# Tuning a nanobody against a BrnT family toxin

A histidine sits on one strand of this bacterial BrnT family toxin, offering a binder both a ring to pack against and a backbone for hydrogen bonds. Our binder is a 124-residue nanobody.

The target sequence: MSFEYDPQKAKTNQQKHGVSFAEAEMVFFDPLAIHDLDPDSTTEERFIAVGMGNMGSLLVVVYTLRGDIIRLISARRATKQERKTYETGI

The starting nanobody: EVQLVESGGGVVQPGRSLRLSCAASGFTLSDAAVHWVRQAPGKGLEWIGYINTKGKKAYNPSLKSLVTISRDDSTNTLYLQMNSLRAEDTAIYYCAKSFRKNSMIFMPTGFEYWGKGTLVTVSS

A model of the two together, with the target as the first chain:
Amino acid sequence: MSFEYDPQKAKTNQQKHGVSFAEAEMVFFDPLAIHDLDPDSTTEERFIAVGMGNMGSLLVVVYTLRGDIIRLISARRATKQERKTYETGI
Amino acid sequence: EVQLVESGGGVVQPGRSLRLSCAASGFTLSDAAVHWVRQAPGKGLEWIGYINTKGKKAYNPSLKSLVTISRDDSTNTLYLQMNSLRAEDTAIYYCAKSFRKNSMIFMPTGFEYWGKGTLVTVSS
């Protein structure tokens, strides 16, 4: 499992959302993370993961798949509704 | 006891088709999300796809034109049909049951039970 990202996107994301891409990577090790298609995707299929980061926050991570490489696009904290879905969805 | 047993692997010539089976026991296949995953020599795990509890299918975009997943509830068996096989399709093929039932894709860390795998070798 390998990760990649645009370093400028990571910097902007940290400034905007207060979430590092290093923390976002940890979501992919949460066995209970929920992965779905990003409904806003256009030409390249994007996915959304909802899962726990390593600092105890539930995160929402937008990414793409390129074979076995995960490309991070954005990361933010989950809303109350997203947390409810994570806690009750199976 | 939950078990997943893959079969149908072997040596096959390029351009041929192959159907793999995953026999499930200890749970009802239609109540779970069970996936096909492969690992080529020297590579990481690559998710192929799955069929969810509602019968919806999802595939890795890079593979979706080459593979078909189906489920036979009467025999509690999951299938992977692979067409136009190439040397790069040489891998150990696993079926795996995830913790979540209804997600579109899964990372290897999201699987609670794994089969032992079946080796597919595509060779002239």

That histidine is target H35. The nanobody's third binding loop, CDR3, meets it with S103, M104, I105 and M107.

Each candidate adds substitutions to the parent sequence, meaning the best design so far. All structures and outcomes here are computed predictions, untested by experiment.

## 1. M104R, I105Q and G110F

Do these substitutions reduce predicted binding? Yes, sharply. In the parent sequence, M104 rests on target D36 and L37, I105 on target H35, F47 and Y63, and G110 grazes target P31. Polar replacements may suit this partly greasy surface poorly, but the candidate has no reliable pose to check.

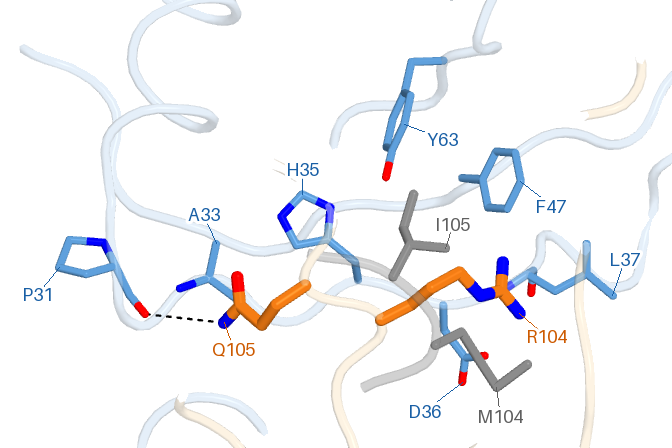
M104R and I105Q, with old side chains in gray, new ones in orange, and target residues including H35, L37 and F47 in blue. The close-ups each come from a single predicted structure, whose polar contacts are dashed; the discussion ignores those that don't recur across predictions.

## 2. R100M and M107W

Does this pair improve the fit at the interface? No, predicted binding is much worse, and the pose is uncertain. Methionine cannot reproduce the hydrogen bonds from binder R100 to the backbone of target L32, Y86 and G89. Tryptophan may crowd the space M107 fills among target M1, F28, H35 and I70.

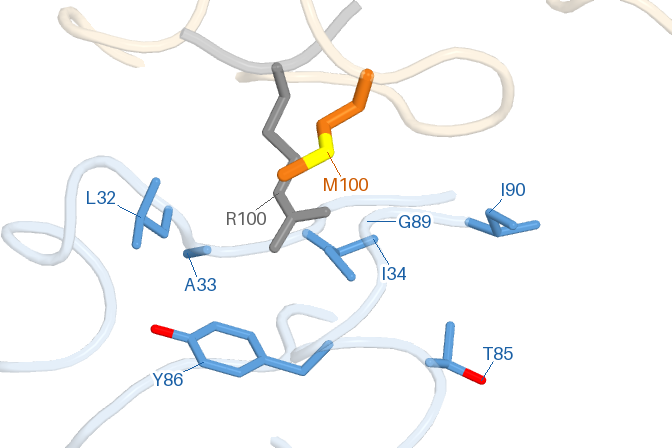
R100M beside target L32, I34, Y86 and G89.

## 3. R100Y and S103K

With only these differences, would predicted binding stay the same? No, it would fall steeply. Tyrosine lacks arginine's fan of hydrogen bond donors, and lysine is probably too long to copy the bond from S103 to target H35's backbone. No dependable placement emerges.

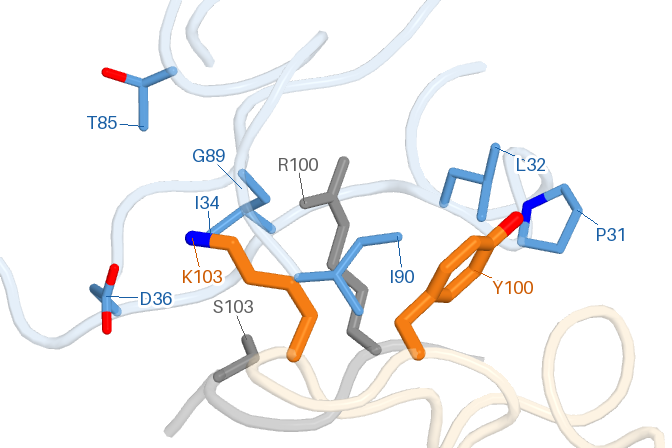
R100Y and S103K laid onto the parent's pose, near target L32, I34 and D36.

## 4. M104L and G110R

How does this candidate rank against the parent sequence in predicted binding? Far below, with no settled pose. Leucine keeps position 104 hydrophobic but branches where methionine lies against target D36 and L37. Arginine adds bulk near target P31 and may restrict a loop shape that glycine allows.

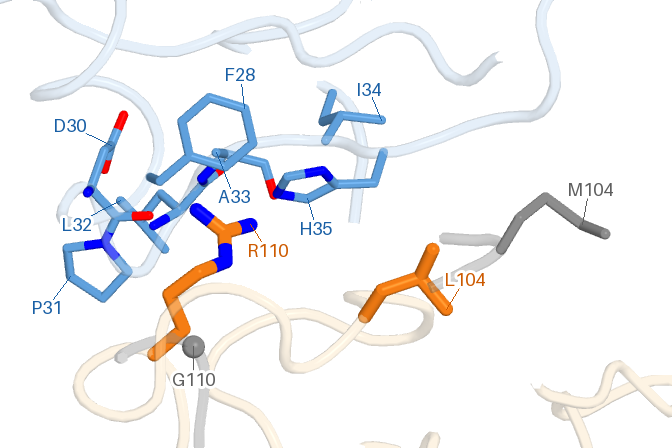
M104L and G110R laid onto the parent's pose, with target P31, I34 and H35.

## 5. I105Y and M107K

Do these substitutions make the nanobody less sticky? Yes, much less, by prediction. Tyrosine enlarges a side chain already against target H35, F47 and Y63, while lysine brings charge to the oily patch at target F28 and I70. Either could hurt, though the new contacts are unresolved.

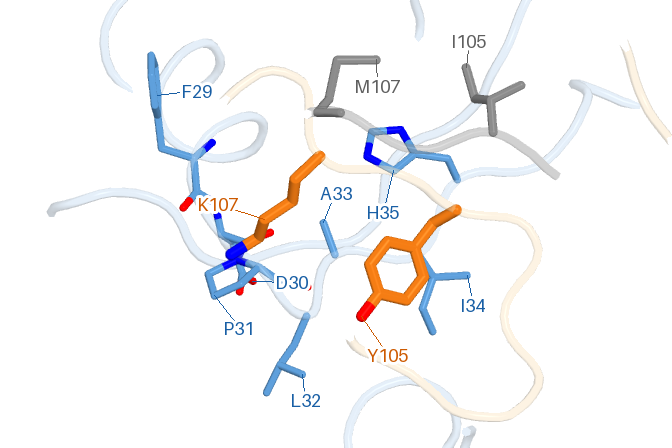
I105Y and M107K laid onto the parent's pose, with target F29, P31 and H35.

## 6. R100I and M107D

What does this pair do to predicted affinity? It lowers it greatly, leaving no trustworthy pose. Isoleucine's side chain cannot bond to the target backbone as arginine's does, and burying aspartate against target F28 and I70 would probably be costly.

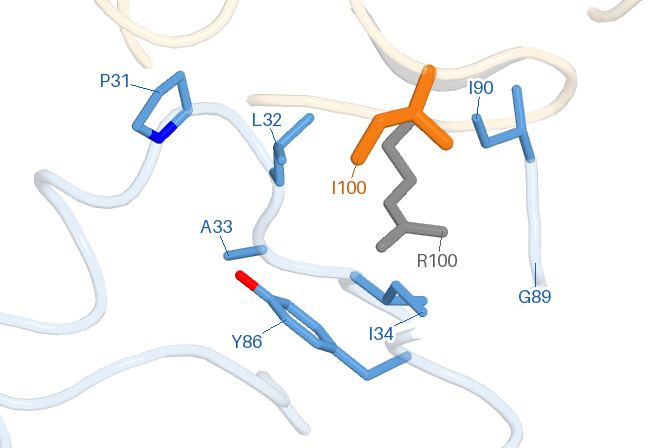
R100I laid onto the parent's pose, near target L32, Y86 and G89.

## 7. A33G, N102S and M107P

Does this trio reduce predicted binding? Yes, and the pose becomes unclear. Binder A33, in CDR1, and N102 have no steady target contact to lose. Proline shortens position 107's reach toward target F28 and constrains the backbone, although any of the three could alter loop shape.

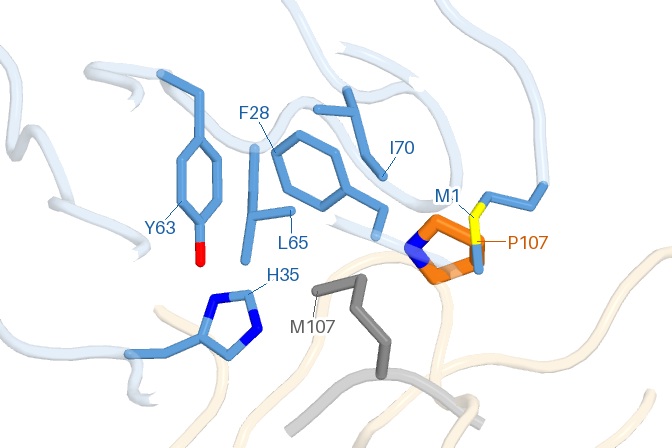
M107P laid onto the parent's pose, among target M1, F28, H35 and I70.

## 8. S103T, M104T and P108I

Do these substitutions improve complementarity? No, modelled binding worsens. Binder S103 and M104 both bond to target H35's backbone, and P108 leans on target M1. Three side chains that branch close to the backbone may distort this stretch, but the placement is too uncertain to tell.

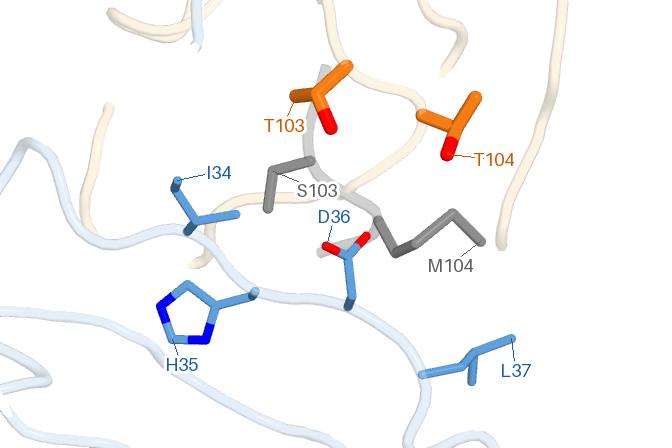
S103T and M104T laid onto the parent's pose, along target I34 to L37.

## 9. M104K and T109L

If nothing else changed, would predicted binding hold? No, it would decrease, without a clear pose. Leucine removes the hydroxyl through which T109 bonds to target F28's backbone. Lysine might attract target D36, yet suit neighboring L37 less well than methionine does.

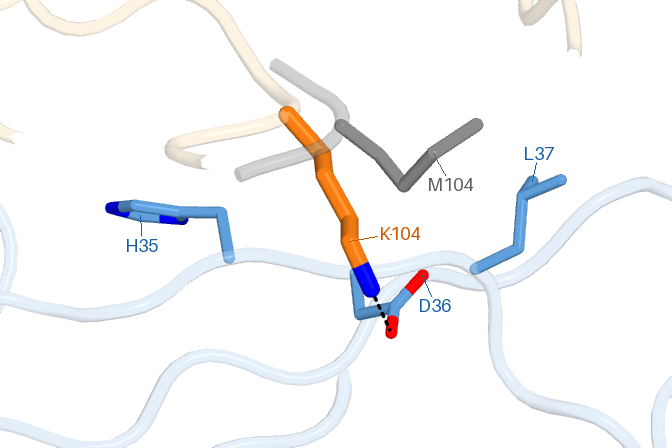
M104K beside target H35, D36 and L37.

## 10. K101N and I105A

Where does this candidate rank in predicted binding? Far above the parent sequence, which it replaces.

Locally, contacts shrink. N101 only brushes target I90, where lysine packed, and A105 gives up target H35, F47 and Y63. Binder M107 also leaves target I70, and T109 loses its bond to target F28.

The gains lie elsewhere: framework E46 and W47 settle on target D68 and F47 respectively, and K56 in CDR2 forms a salt bridge with target D36. A smaller residue at 105 may let the nanobody's body approach, though neither substitution is tested alone.

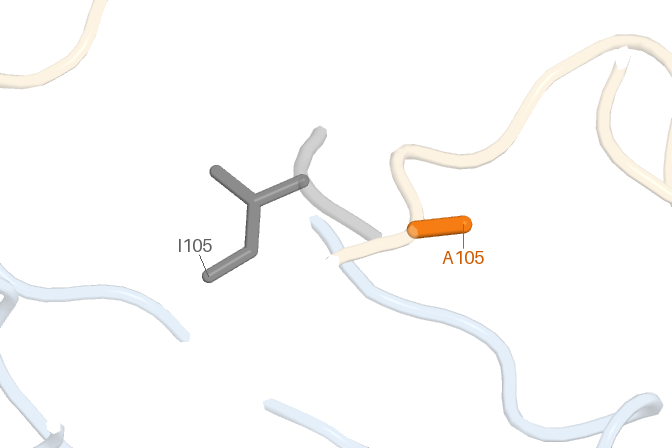
I105A, with the old binder laid onto the new pose and no target residue close enough to draw.

## 11. S103G, F106I and T109S

Does the nanobody become less sticky with this trio? No, it is predicted to be stickier, and all three carry forward.

I106 keeps phenylalanine's contacts with target H35, Y63 and L65 but releases M1. S109, like threonine, skims target F28, F29 and P31. G103 loses target I34 and H35, and binder M104 loses its backbone bond to H35. A more compact 106 may fit better, but the contacts alone do not explain the gain.

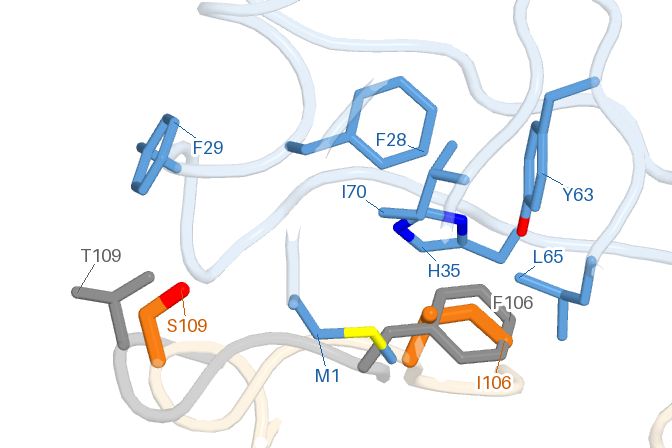
F106I and T109S with target F28, H35, Y63 and L65.

## 12. K57E, F99R and I106F

What happens to predicted affinity with these substitutions? It drops sharply. The restored F106 keeps target L65 but loses H35 and Y63, suggesting a poorer fit. R99 still meets target P31, while E57 loses a faint contact with target L37. Binder M104 regains its backbone bond without rescuing the candidate.

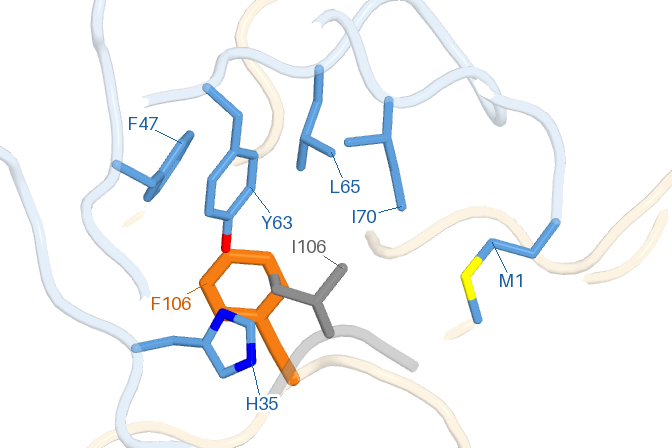
I106F among target H35, Y63 and L65.

## 13. F99M and N102I

Does this pair weaken predicted binding? Yes, greatly, and the contacts do not show why. M99 still rests on target P31, and I102 turns a glancing touch on target G89 into packing. Binder I106 adds target F28 and I70, and M104's backbone bond returns. More contacts need not mean a better design.

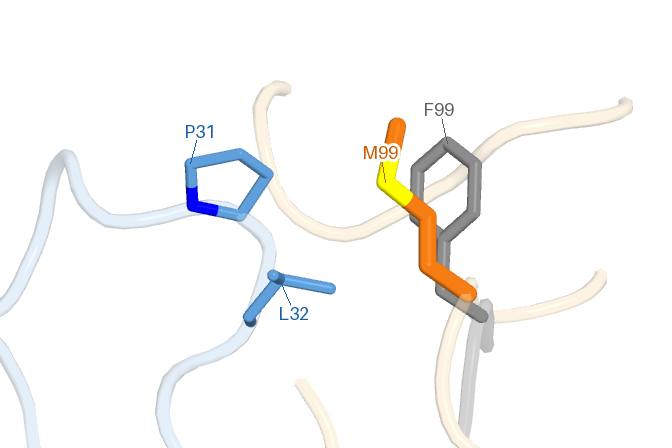
F99M beside target P31 and L32.

## 14. F99K and R100I

Do these substitutions make the surfaces more complementary? No, computed binding is far worse. K99 loosens phenylalanine's contact with target P31, I100 loses the bonds to target L32 and Y86 and the packing on I34, and binder I106 leaves target L65. The loop appears to lose an anchor.

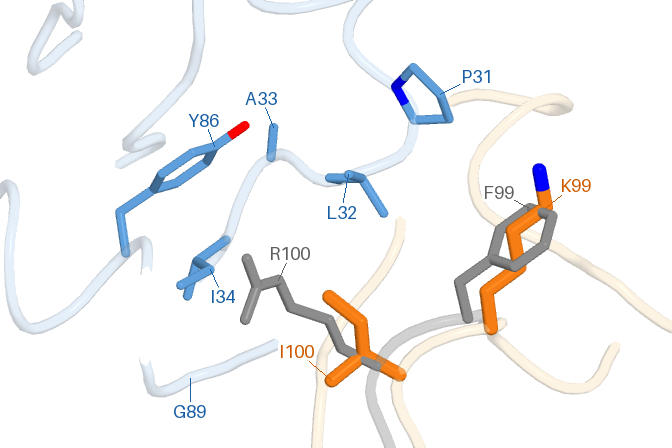
F99K and R100I with target P31, L32, I34 and Y86.

## 15. R100N and M104V

Would predicted binding be unchanged with only these two differences? No, it would plunge. V104 keeps methionine's packing on target H35, D36 and F47 and adds a backbone bond to H35. N100, though polar, seems too short to replace arginine and merely grazes target I34. Binder F99 loses target P31, while I106 trades target H35 for F28 and I70.

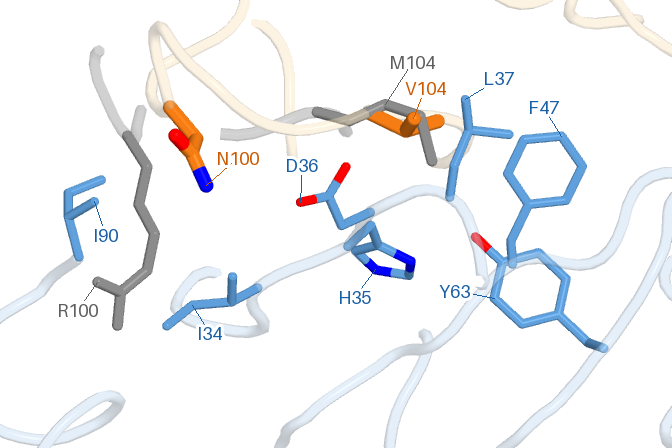
R100N and M104V with target I34, H35, D36 and F47.

## 16. N101K and G103S

How does this pair rank in predicted binding? Above the parent sequence, so both are kept.

Both restore starting residues at positions that had no steady contact. K101 lies against target I90 and bonds to it backbone to backbone, as binder N102 now does. S103 meets target I34 and bonds to H35's backbone. Binder R100 and M104 recover bonds to target G89 and H35 respectively, suggesting that the whole stretch aligns better.

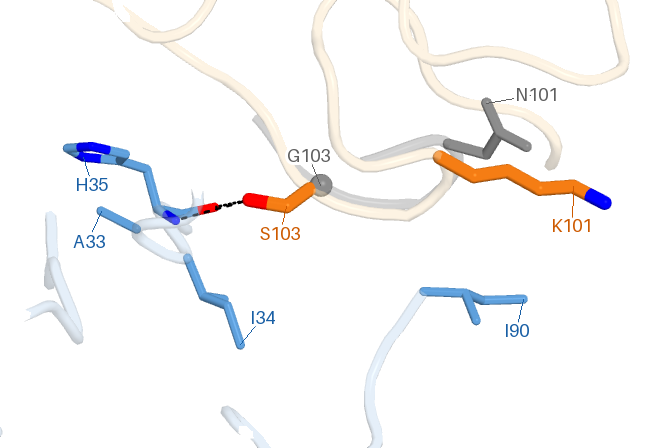
N101K and G103S with target I34, H35 and I90.

## 17. K56I, N102S and M107F

Is the nanobody less sticky with these substitutions? Yes, it is expected to be far less so. I56 cannot keep the salt bridge to target D36, and S102 loses the backbone bond and most contact with target I90. F107 retains target M1, F28 and F29 and adds I70, which apparently does not compensate.

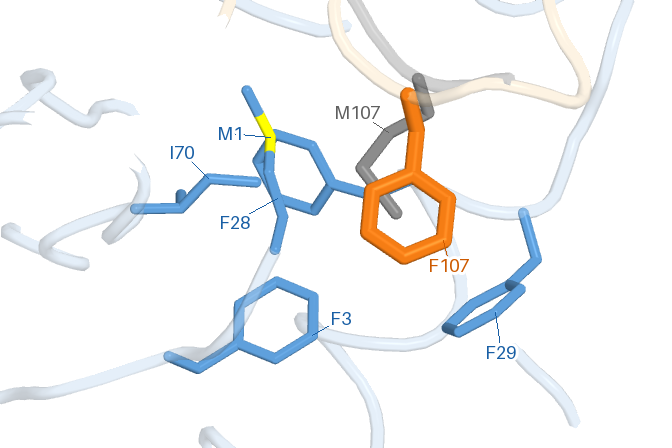
M107F among target M1, F28, F29 and I70.

## What this target wants

The best design overall is candidate 16: EVQLVESGGGVVQPGRSLRLSCAASGFTLSDAAVHWVRQAPGKGLEWIGYINTKGKKAYNPSLKSLVTISRDDSTNTLYLQMNSLRAEDTAIYYCAKSFRKNSMAIMPSGFEYWGKGTLVTVSS

It differs from the start only by I105A, F106I and T109S, which together give far better predicted binding, and its modelled pose is well defined.

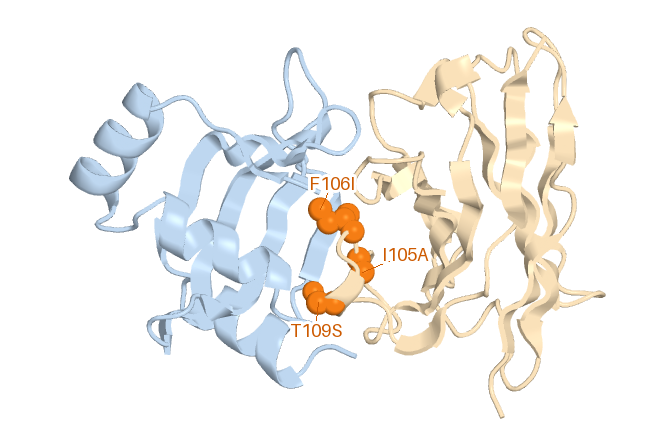
The final complex, with the target pale blue, the nanobody pale orange and side chains that differ from the start as orange spheres.

The predictions favor a CDR3 that bonds to the target's backbone. Arginine at 100 reaches target L32, Y86 and G89, K101 and N102 pair with target I90, S103 and M104 with target H35, and S109 with target F28.

They also favor well-sized hydrophobic side chains: phenylalanine at 99 on target P31, isoleucine at 106 against target H35, Y63 and L65, and flexible methionine at 107 against target M1, F28 and F29. A small residue at 105 seems to leave room for framework W47 to reach target F47. Outside CDR3, binder K56 and K64 supply positive charges for target D36 and E45.

They disfavor replacing F99, R100 or M104, putting charge, aromatic bulk or proline at 107, and enlarging G110. These substitutions always come in combinations, so each preference is an inference, best supported where many different replacements fare badly, as at R100 and M107.